Researcher: The target is a YfiR family protein from Azonexaceae, possibly a single domain of it.

Target sequence: MAARWHSLSSRLFLLLLLALQPWGHAYPQANNESQLKAAYLVNFLKYVDWPEATPTATICLFGRDTLGGYLAPYETRSIAGRELRIRRVTGPDQMGDCQLLFIPESEEARYGAVLRWVERLSVLTVSDAEIFTRQGGAIALVRAEGRLQFDINVAAVSAAGLKPSSQLMRLARVVIGAAK

Starting binder: MLTDEQRKTVDVYAEAENAKAIAQYALQNGGKELLDEFIEYMRQQPDYDPEFEKKIREAYAKLAQ

Computed backbone of the complex, before any changes:
Amino acid sequence: MAARWHSLSSRLFLLLLLALQPWGHAYPQANNESQLKAAYLVNFLKYVDWPEATPTATICLFGRDTLGGYLAPYETRSIAGRELRIRRVTGPDQMGDCQLLFIPESEEARYGAVLRWVERLSVLTVSDAEIFTRQGGAIALVRAEGRLQFDINVAAVSAAGLKPSSQLMRLARVVIGAAK
Amino acid sequence: MLTDEQRKTVDVYAEAENAKAIAQYALQNGGKELLDEFIEYMRQQPDYDPEFEKKIREAYAKLAQ
């Protein structure tokens, strides 16, 4: 009977709100994380060299798209001398125009198929699943030590005919597949 | 004093040249005081750009209205 004495009018309601709201929804880091992932994808276009010079660089989004709204502000910009474009893709015949292919963690069951679709193409593959670099993917965005970082599989990058810069290698948390 | 996460987040947004994202991050996490800390941090970097600082401050002013 004392729930209303804190002048909060509904102590039971406040307890439910506290349990459901403040830590899950008031954390701008959830919105910042998707925005930060988008910025990472754009930055990878600066740190990797493609064998063909093209006037555009296309980021392709496979499957359930959580990043398209955060990538849209970049489409009017030149990134590393190329105009950035964003495309949603669903199948192998769409992969030829991609410079970077983002495959979300929710599509983990399809990594093998998608990686085979691009295995003869010069496409940088990126996922937000930590396991991705161990499954033949090139870059995994990972949360570690309280911040978003990335791991890189240099063998996968090289197999795609791409050249990672030394700066990309220094920024990576974990480098896999490097000789030495 | 900025946390490791805050510094790295600002670095990623700055590399992407996203002034609005920096302003938005400051507003959501500490307001004007945090914005000033981000700006001071960026002024200490070798690639500091006063035009980029101006864009961040303008974006912050718009978001804070």

Modeller: Every structure and effect we discuss comes from a computed prediction, not a measurement.

Researcher: The first round edits the binder with E5R. Does binding go up or down?

Modeller: It is predicted to go down sharply. E5, in the binder's first helix, forms a salt bridge with target R143 and rests against R147. Arginine brings a positive charge to those two positive side chains, so repulsion may be why the model finds no reliable placement. We keep the starting binder as the working design.

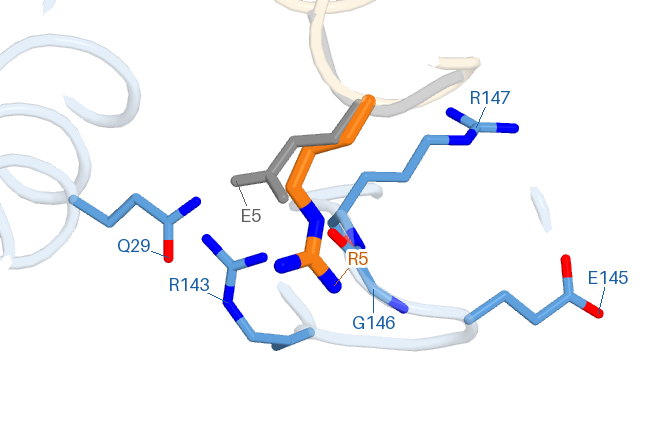
E5R overlaid on the earlier pose near target R143 and R147, with the old side chain gray, the new one orange and target residues blue. In every panel, a dashed line is a polar contact in that particular model; a bond that most other predictions lack is treated as absent in the text.

Researcher: Say what E17I does to the interaction.

Modeller: It loosens the predicted interaction greatly, leaving the binding mode uncertain. E17, in the loop between the binder's first two helices, pairs with target K46 and makes a backbone hydrogen bond to R77. Isoleucine cannot form the salt bridge, and its branching may also strain the loop. E17 stays.

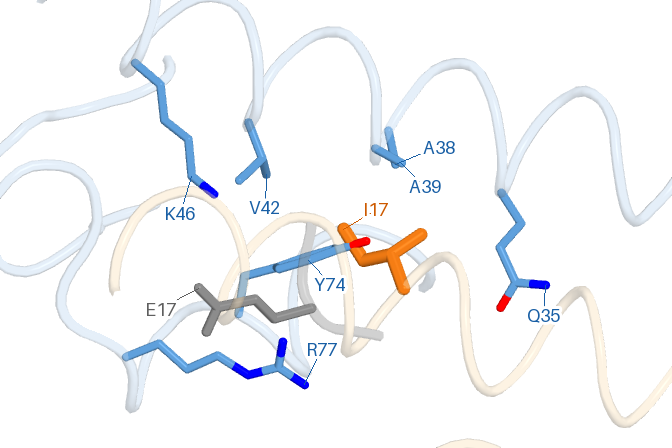
E17I overlaid on the earlier pose near target K46, Y74 and R77.

Researcher: Is A21E favourable or unfavourable for binding?

Modeller: Strongly unfavourable in the prediction, with no dependable pose. A21 sits in the binder's second helix, against target Q35. Glutamate is longer and charged, and may not fit where a methyl group does. We keep alanine.

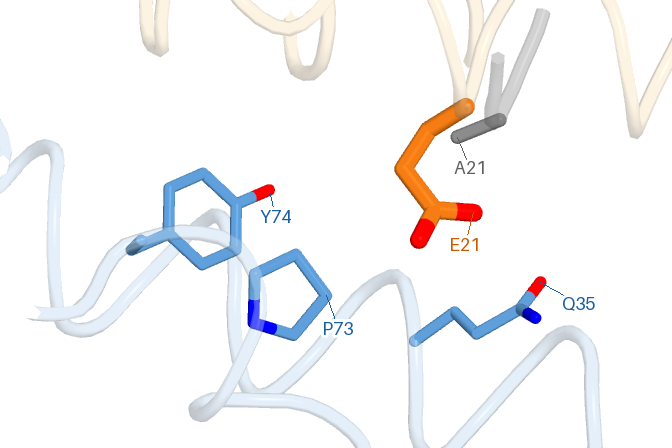
A21E with target Q35, P73 and Y74.

Researcher: And with A21G, does binding rise or fall?

Modeller: It is expected to fall steeply, and the placement is again unreliable. Glycine removes the methyl group that meets target Q35 and tends to destabilise helices. Taken with the glutamate result, this suggests a need for a small side chain that supports the helix. A21 remains.

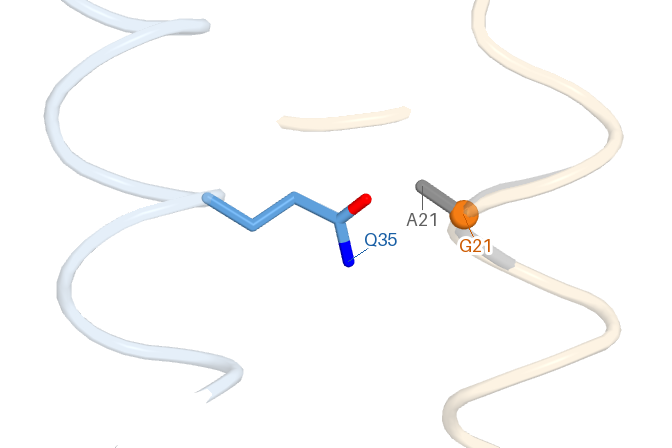
A21G overlaid on the earlier pose beside target Q35.

Researcher: What does E5D do to the interaction?

Modeller: It tightens the modelled interaction, and D5 enters the working design. The shorter acid still touches target R147 but loses the salt bridge to R143. Elsewhere, binder Q24 gains a hydrogen bond to target Q35, while binder K8 now lies close to the like charge of target R147. These mixed changes don't clearly explain the gain.

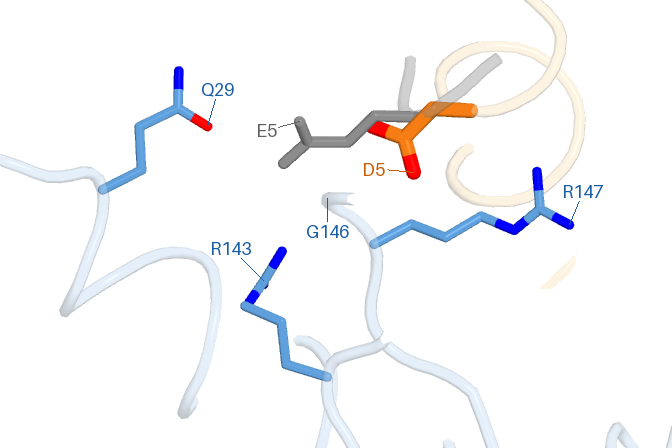
E5D with target R143, G146 and R147.

Researcher: State whether V12T is favourable or unfavourable.

Modeller: Very unfavourable, by prediction. Binder V12, in the first helix, nestles against target L36, A39 and Y40, with a backbone hydrogen bond to N43. Threonine has a similar shape but swaps a methyl for a hydroxyl, which is probably costly to bury in this hydrophobic patch. No convincing pose emerges, and V12 stays.

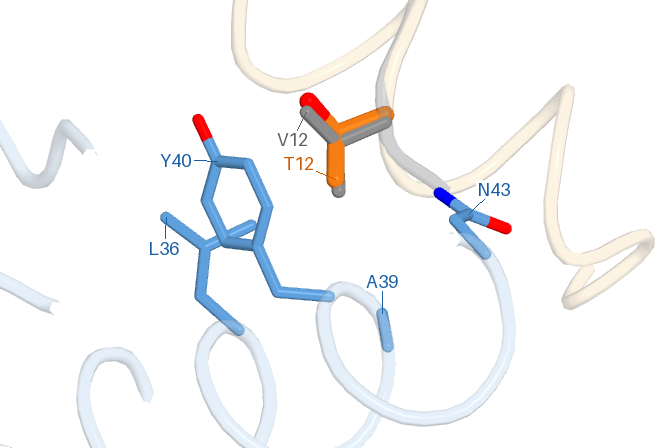
V12T overlaid on the earlier pose among target L36, A39, Y40 and N43.

Researcher: Which way does binding move after Y13A?

Modeller: A long way down in the prediction, and the model cannot settle on a pose. Binder Y13 lies across Q35, L36 and A39 on a target helix. Alanine removes the whole ring, presumably leaving much of that surface uncovered. We retain tyrosine.

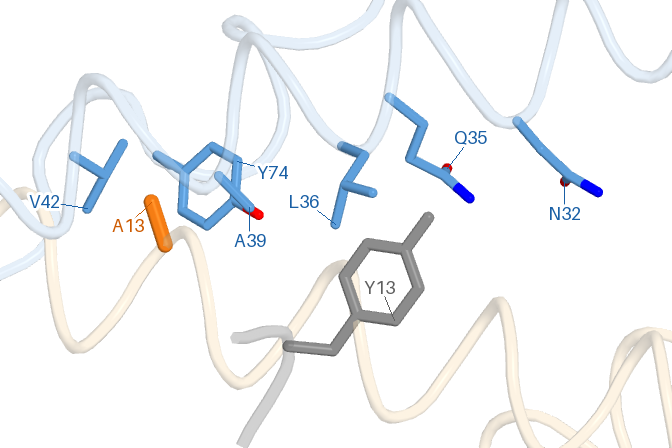
Y13A overlaid on the earlier pose near target Q35, L36 and A39.

Researcher: Tell me what Q28Y does to the interaction.

Modeller: It loosens the computed interaction severely. Q28, in the binder's second helix, hydrogen bonds to target N32. A rigid aromatic ring may be unable to reproduce the flexible amide's geometry, though with the variant's pose uncertain, that is only an inference. Q28 stays.

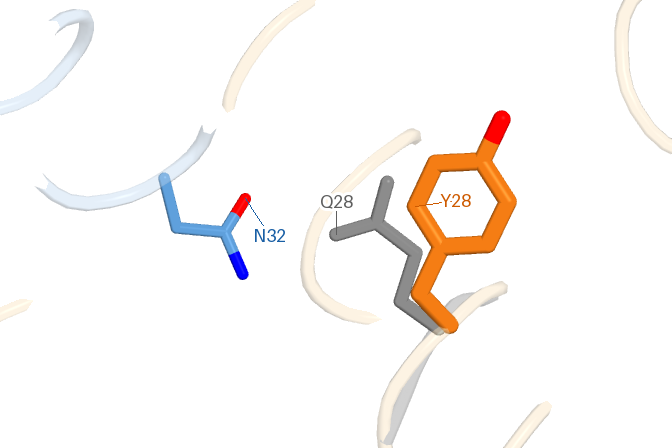
Q28Y overlaid on the earlier pose beside target N32.

Researcher: Does E15Q favour or disfavour binding?

Modeller: It is predicted to disfavour it heavily, with no trustworthy placement. Binder E15, near the end of the first helix, touches target N43, K46 and Y47, and holds K46 through both a salt bridge and a backbone hydrogen bond. Glutamine keeps the size but removes the charge, suggesting that the charge matters. We keep E15.

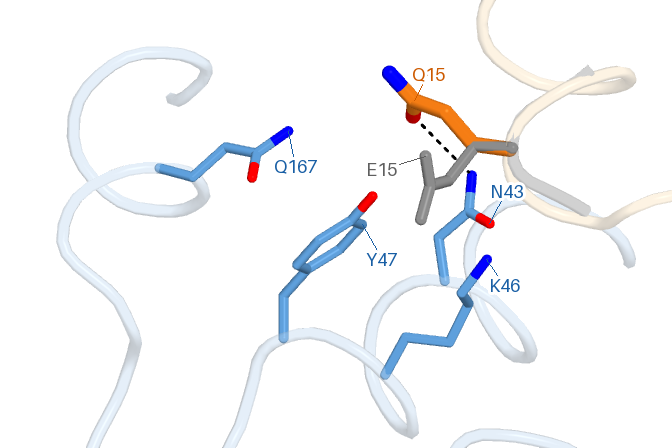
E15Q with target N43, K46 and Y47.

Researcher: After D5F, is binding higher or lower?

Modeller: Much lower, the model predicts, and the pose becomes unreliable. Binder D5 rests against target R147, and phenylalanine replaces it with a bulky, uncharged ring. Rings can stack on arginine, but the variants at this position point to a preference for an acid. D5 remains.

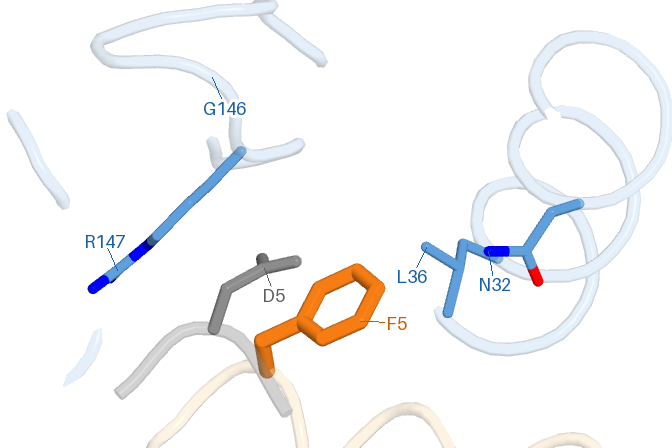
D5F with target L36, G146 and R147.

Researcher: What is the effect of N18D on the interaction?

Modeller: It tightens the predicted interaction, so D18 joins D5 in the working design. This binder loop residue touches and hydrogen bonds to target Y74 both before and after, so the contacts don't explain the gain. A carboxylate may simply accept that hydrogen bond more strongly than an amide.

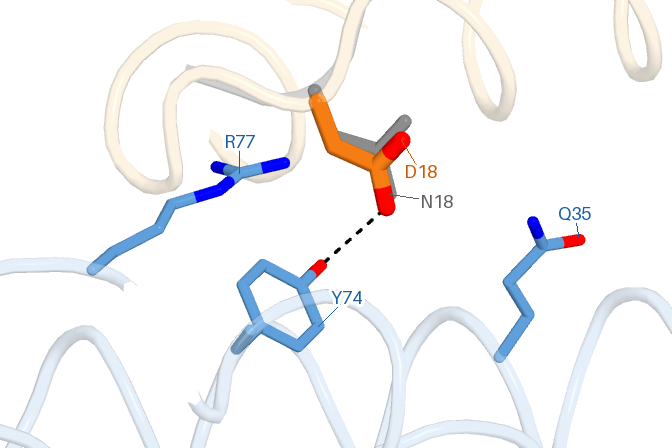
N18D with target Q35, Y74 and R77.

Researcher: Is E15H favourable or unfavourable?

Modeller: Highly unfavourable in the model. Histidine keeps the backbone hydrogen bond to target K46 and still touches Y47, but loses the K46 salt bridge, the Y47 hydrogen bond and the packing against N43 and K46. A new contact between binder A16 and target V42 apparently cannot compensate. E15 stays.

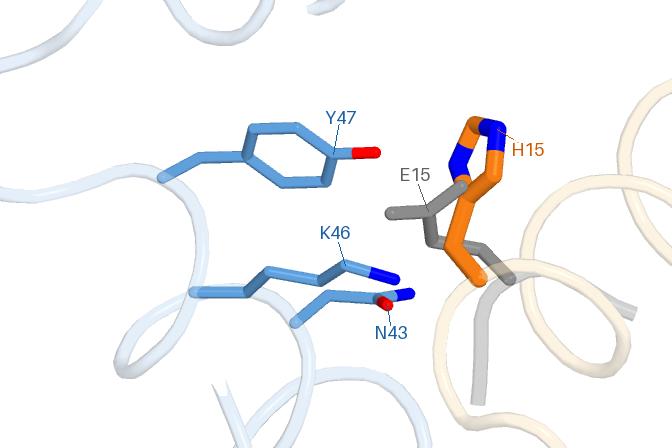
E15H with target N43, K46 and Y47.

Researcher: With Y13D, does binding go up or down?

Modeller: Predicted binding drops sharply, and no reliable pose is found. Like alanine, aspartate is probably too small to cover target Q35, L36 and A39, and it adds a charge beside nonpolar side chains. Y13 is kept.

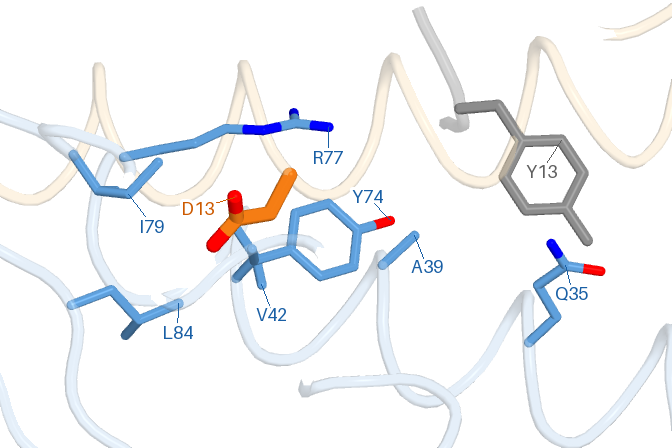
Y13D overlaid on the earlier pose near target Q35, A39 and V42.

Researcher: Say what E15K does to the interaction.

Modeller: It loosens the modelled interaction greatly, and the binder shifts position. The backbone hydrogen bond to target K46 and contact with Y47 survive, but the salt bridge and the Y47 hydrogen bond go. Lysine probably repels K46 where glutamate attracts it. We stay with E15.

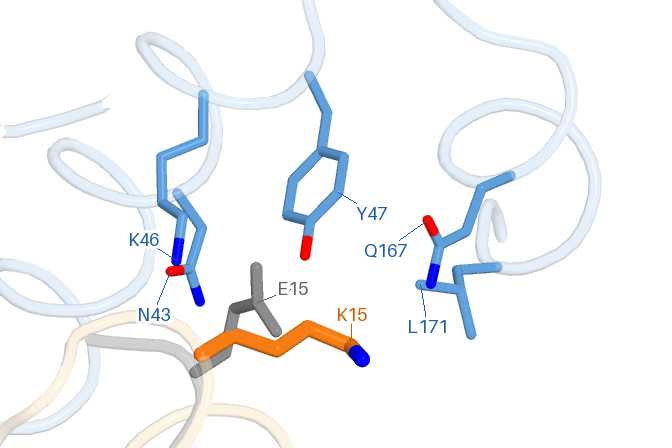
E15K with target N43, K46 and Y47.

Researcher: State whether E15D is favourable or unfavourable.

Modeller: Unfavourable in the prediction, though less so than the earlier edits at this position. Aspartate keeps the packing on target N43 and Y47 and both hydrogen bonds, but loses the salt bridge and packing with K46. It seems one carbon too short, so reach appears to matter along with charge. E15 remains.

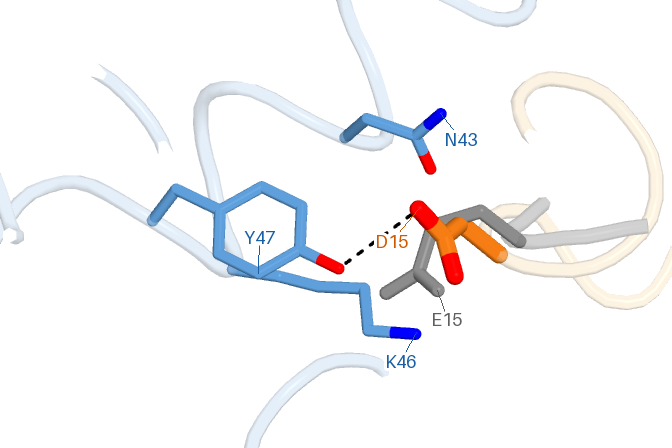
E15D with target N43, K46 and Y47.

Researcher: Does binding rise or fall after K8N?

Modeller: It is predicted to rise greatly. K8, in the binder's first helix, holds a positive charge close to target R147. Neutral asparagine instead fits against R147 and hydrogen bonds to the backbone of target L148, while binder D5 gains a salt bridge to target R143. Relieved repulsion and the new bonds probably both contribute. N8 goes into the working design.

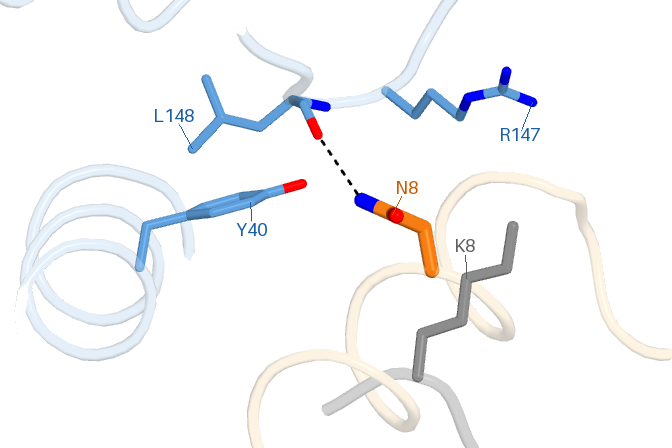
K8N with target Y40, R147 and L148.

Researcher: How does Y13L affect the interaction?

Modeller: It loosens the predicted interaction, though less drastically than alanine or aspartate did on earlier designs. Leucine keeps the contact with target L36 but loses Q35 and A39, while binder Y25 picks up a contact with target N32. A medium-sized hydrophobic side chain seems to replace only part of the ring. Y13 stays.

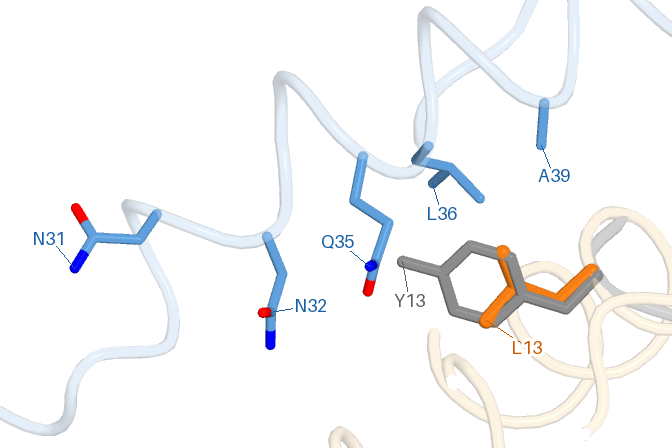
Y13L with target N32, Q35, L36 and A39.

Researcher: Is E15I favourable or unfavourable?

Modeller: Strongly unfavourable, as modelled, with the placement left uncertain. Isoleucine's side chain can neither pair with target K46 nor hydrogen bond to Y47, which fits the apparent need for a long acid here. E15 is retained.

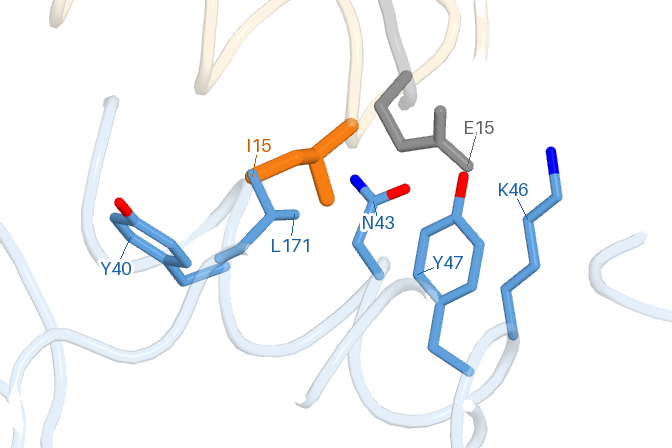
E15I with target N43, K46 and Y47.

Researcher: Which design comes out best overall?

Modeller: The one carrying E5D, K8N and N18D. Its predicted binding is far better than the starting binder's, and the model is confident in its interface.

Final binder: MLTDDQRNTVDVYAEAEDAKAIAQYALQNGGKELLDEFIEYMRQQPDYDPEFEKKIREAYAKLAQ

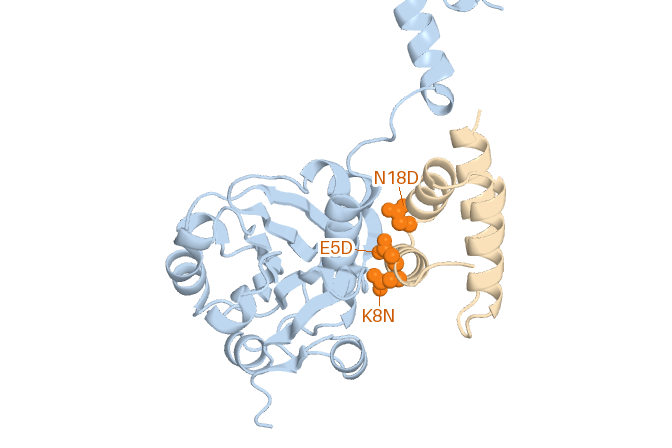
The whole final complex, with the target pale blue, the binder pale orange and side chains that differ from the start as orange spheres.

Researcher: What does this target want from a binder?

Modeller: The predictions favour a hydrophobic centre flanked by well-placed polar groups. In the centre, binder V12 and Y13 cover the target helix from Q35 to Y40, with binder A16 against target A39 and Y74. Position 12 prefers nonpolar valine to threonine, and position 13 prefers the large ring to every smaller side chain tried.

Near target R143 and R147, the predictions favour aspartate at binder position 5 and a neutral hydrogen-bonding asparagine at 8. Position 15 needs glutamate's charge and length to pair with target K46. The binder's loop does best with E17, which makes a backbone hydrogen bond to target R77, and D18, which bonds to Y74. Its second helix favours small alanine at 21 and polar glutamine at 28.

The predictions argue against positive charges facing the target's arginines or K46, polar groups in the hydrophobic centre, glycine or glutamate at binder position 21, and bulky nonpolar replacements at 5, 15, 17 or 28.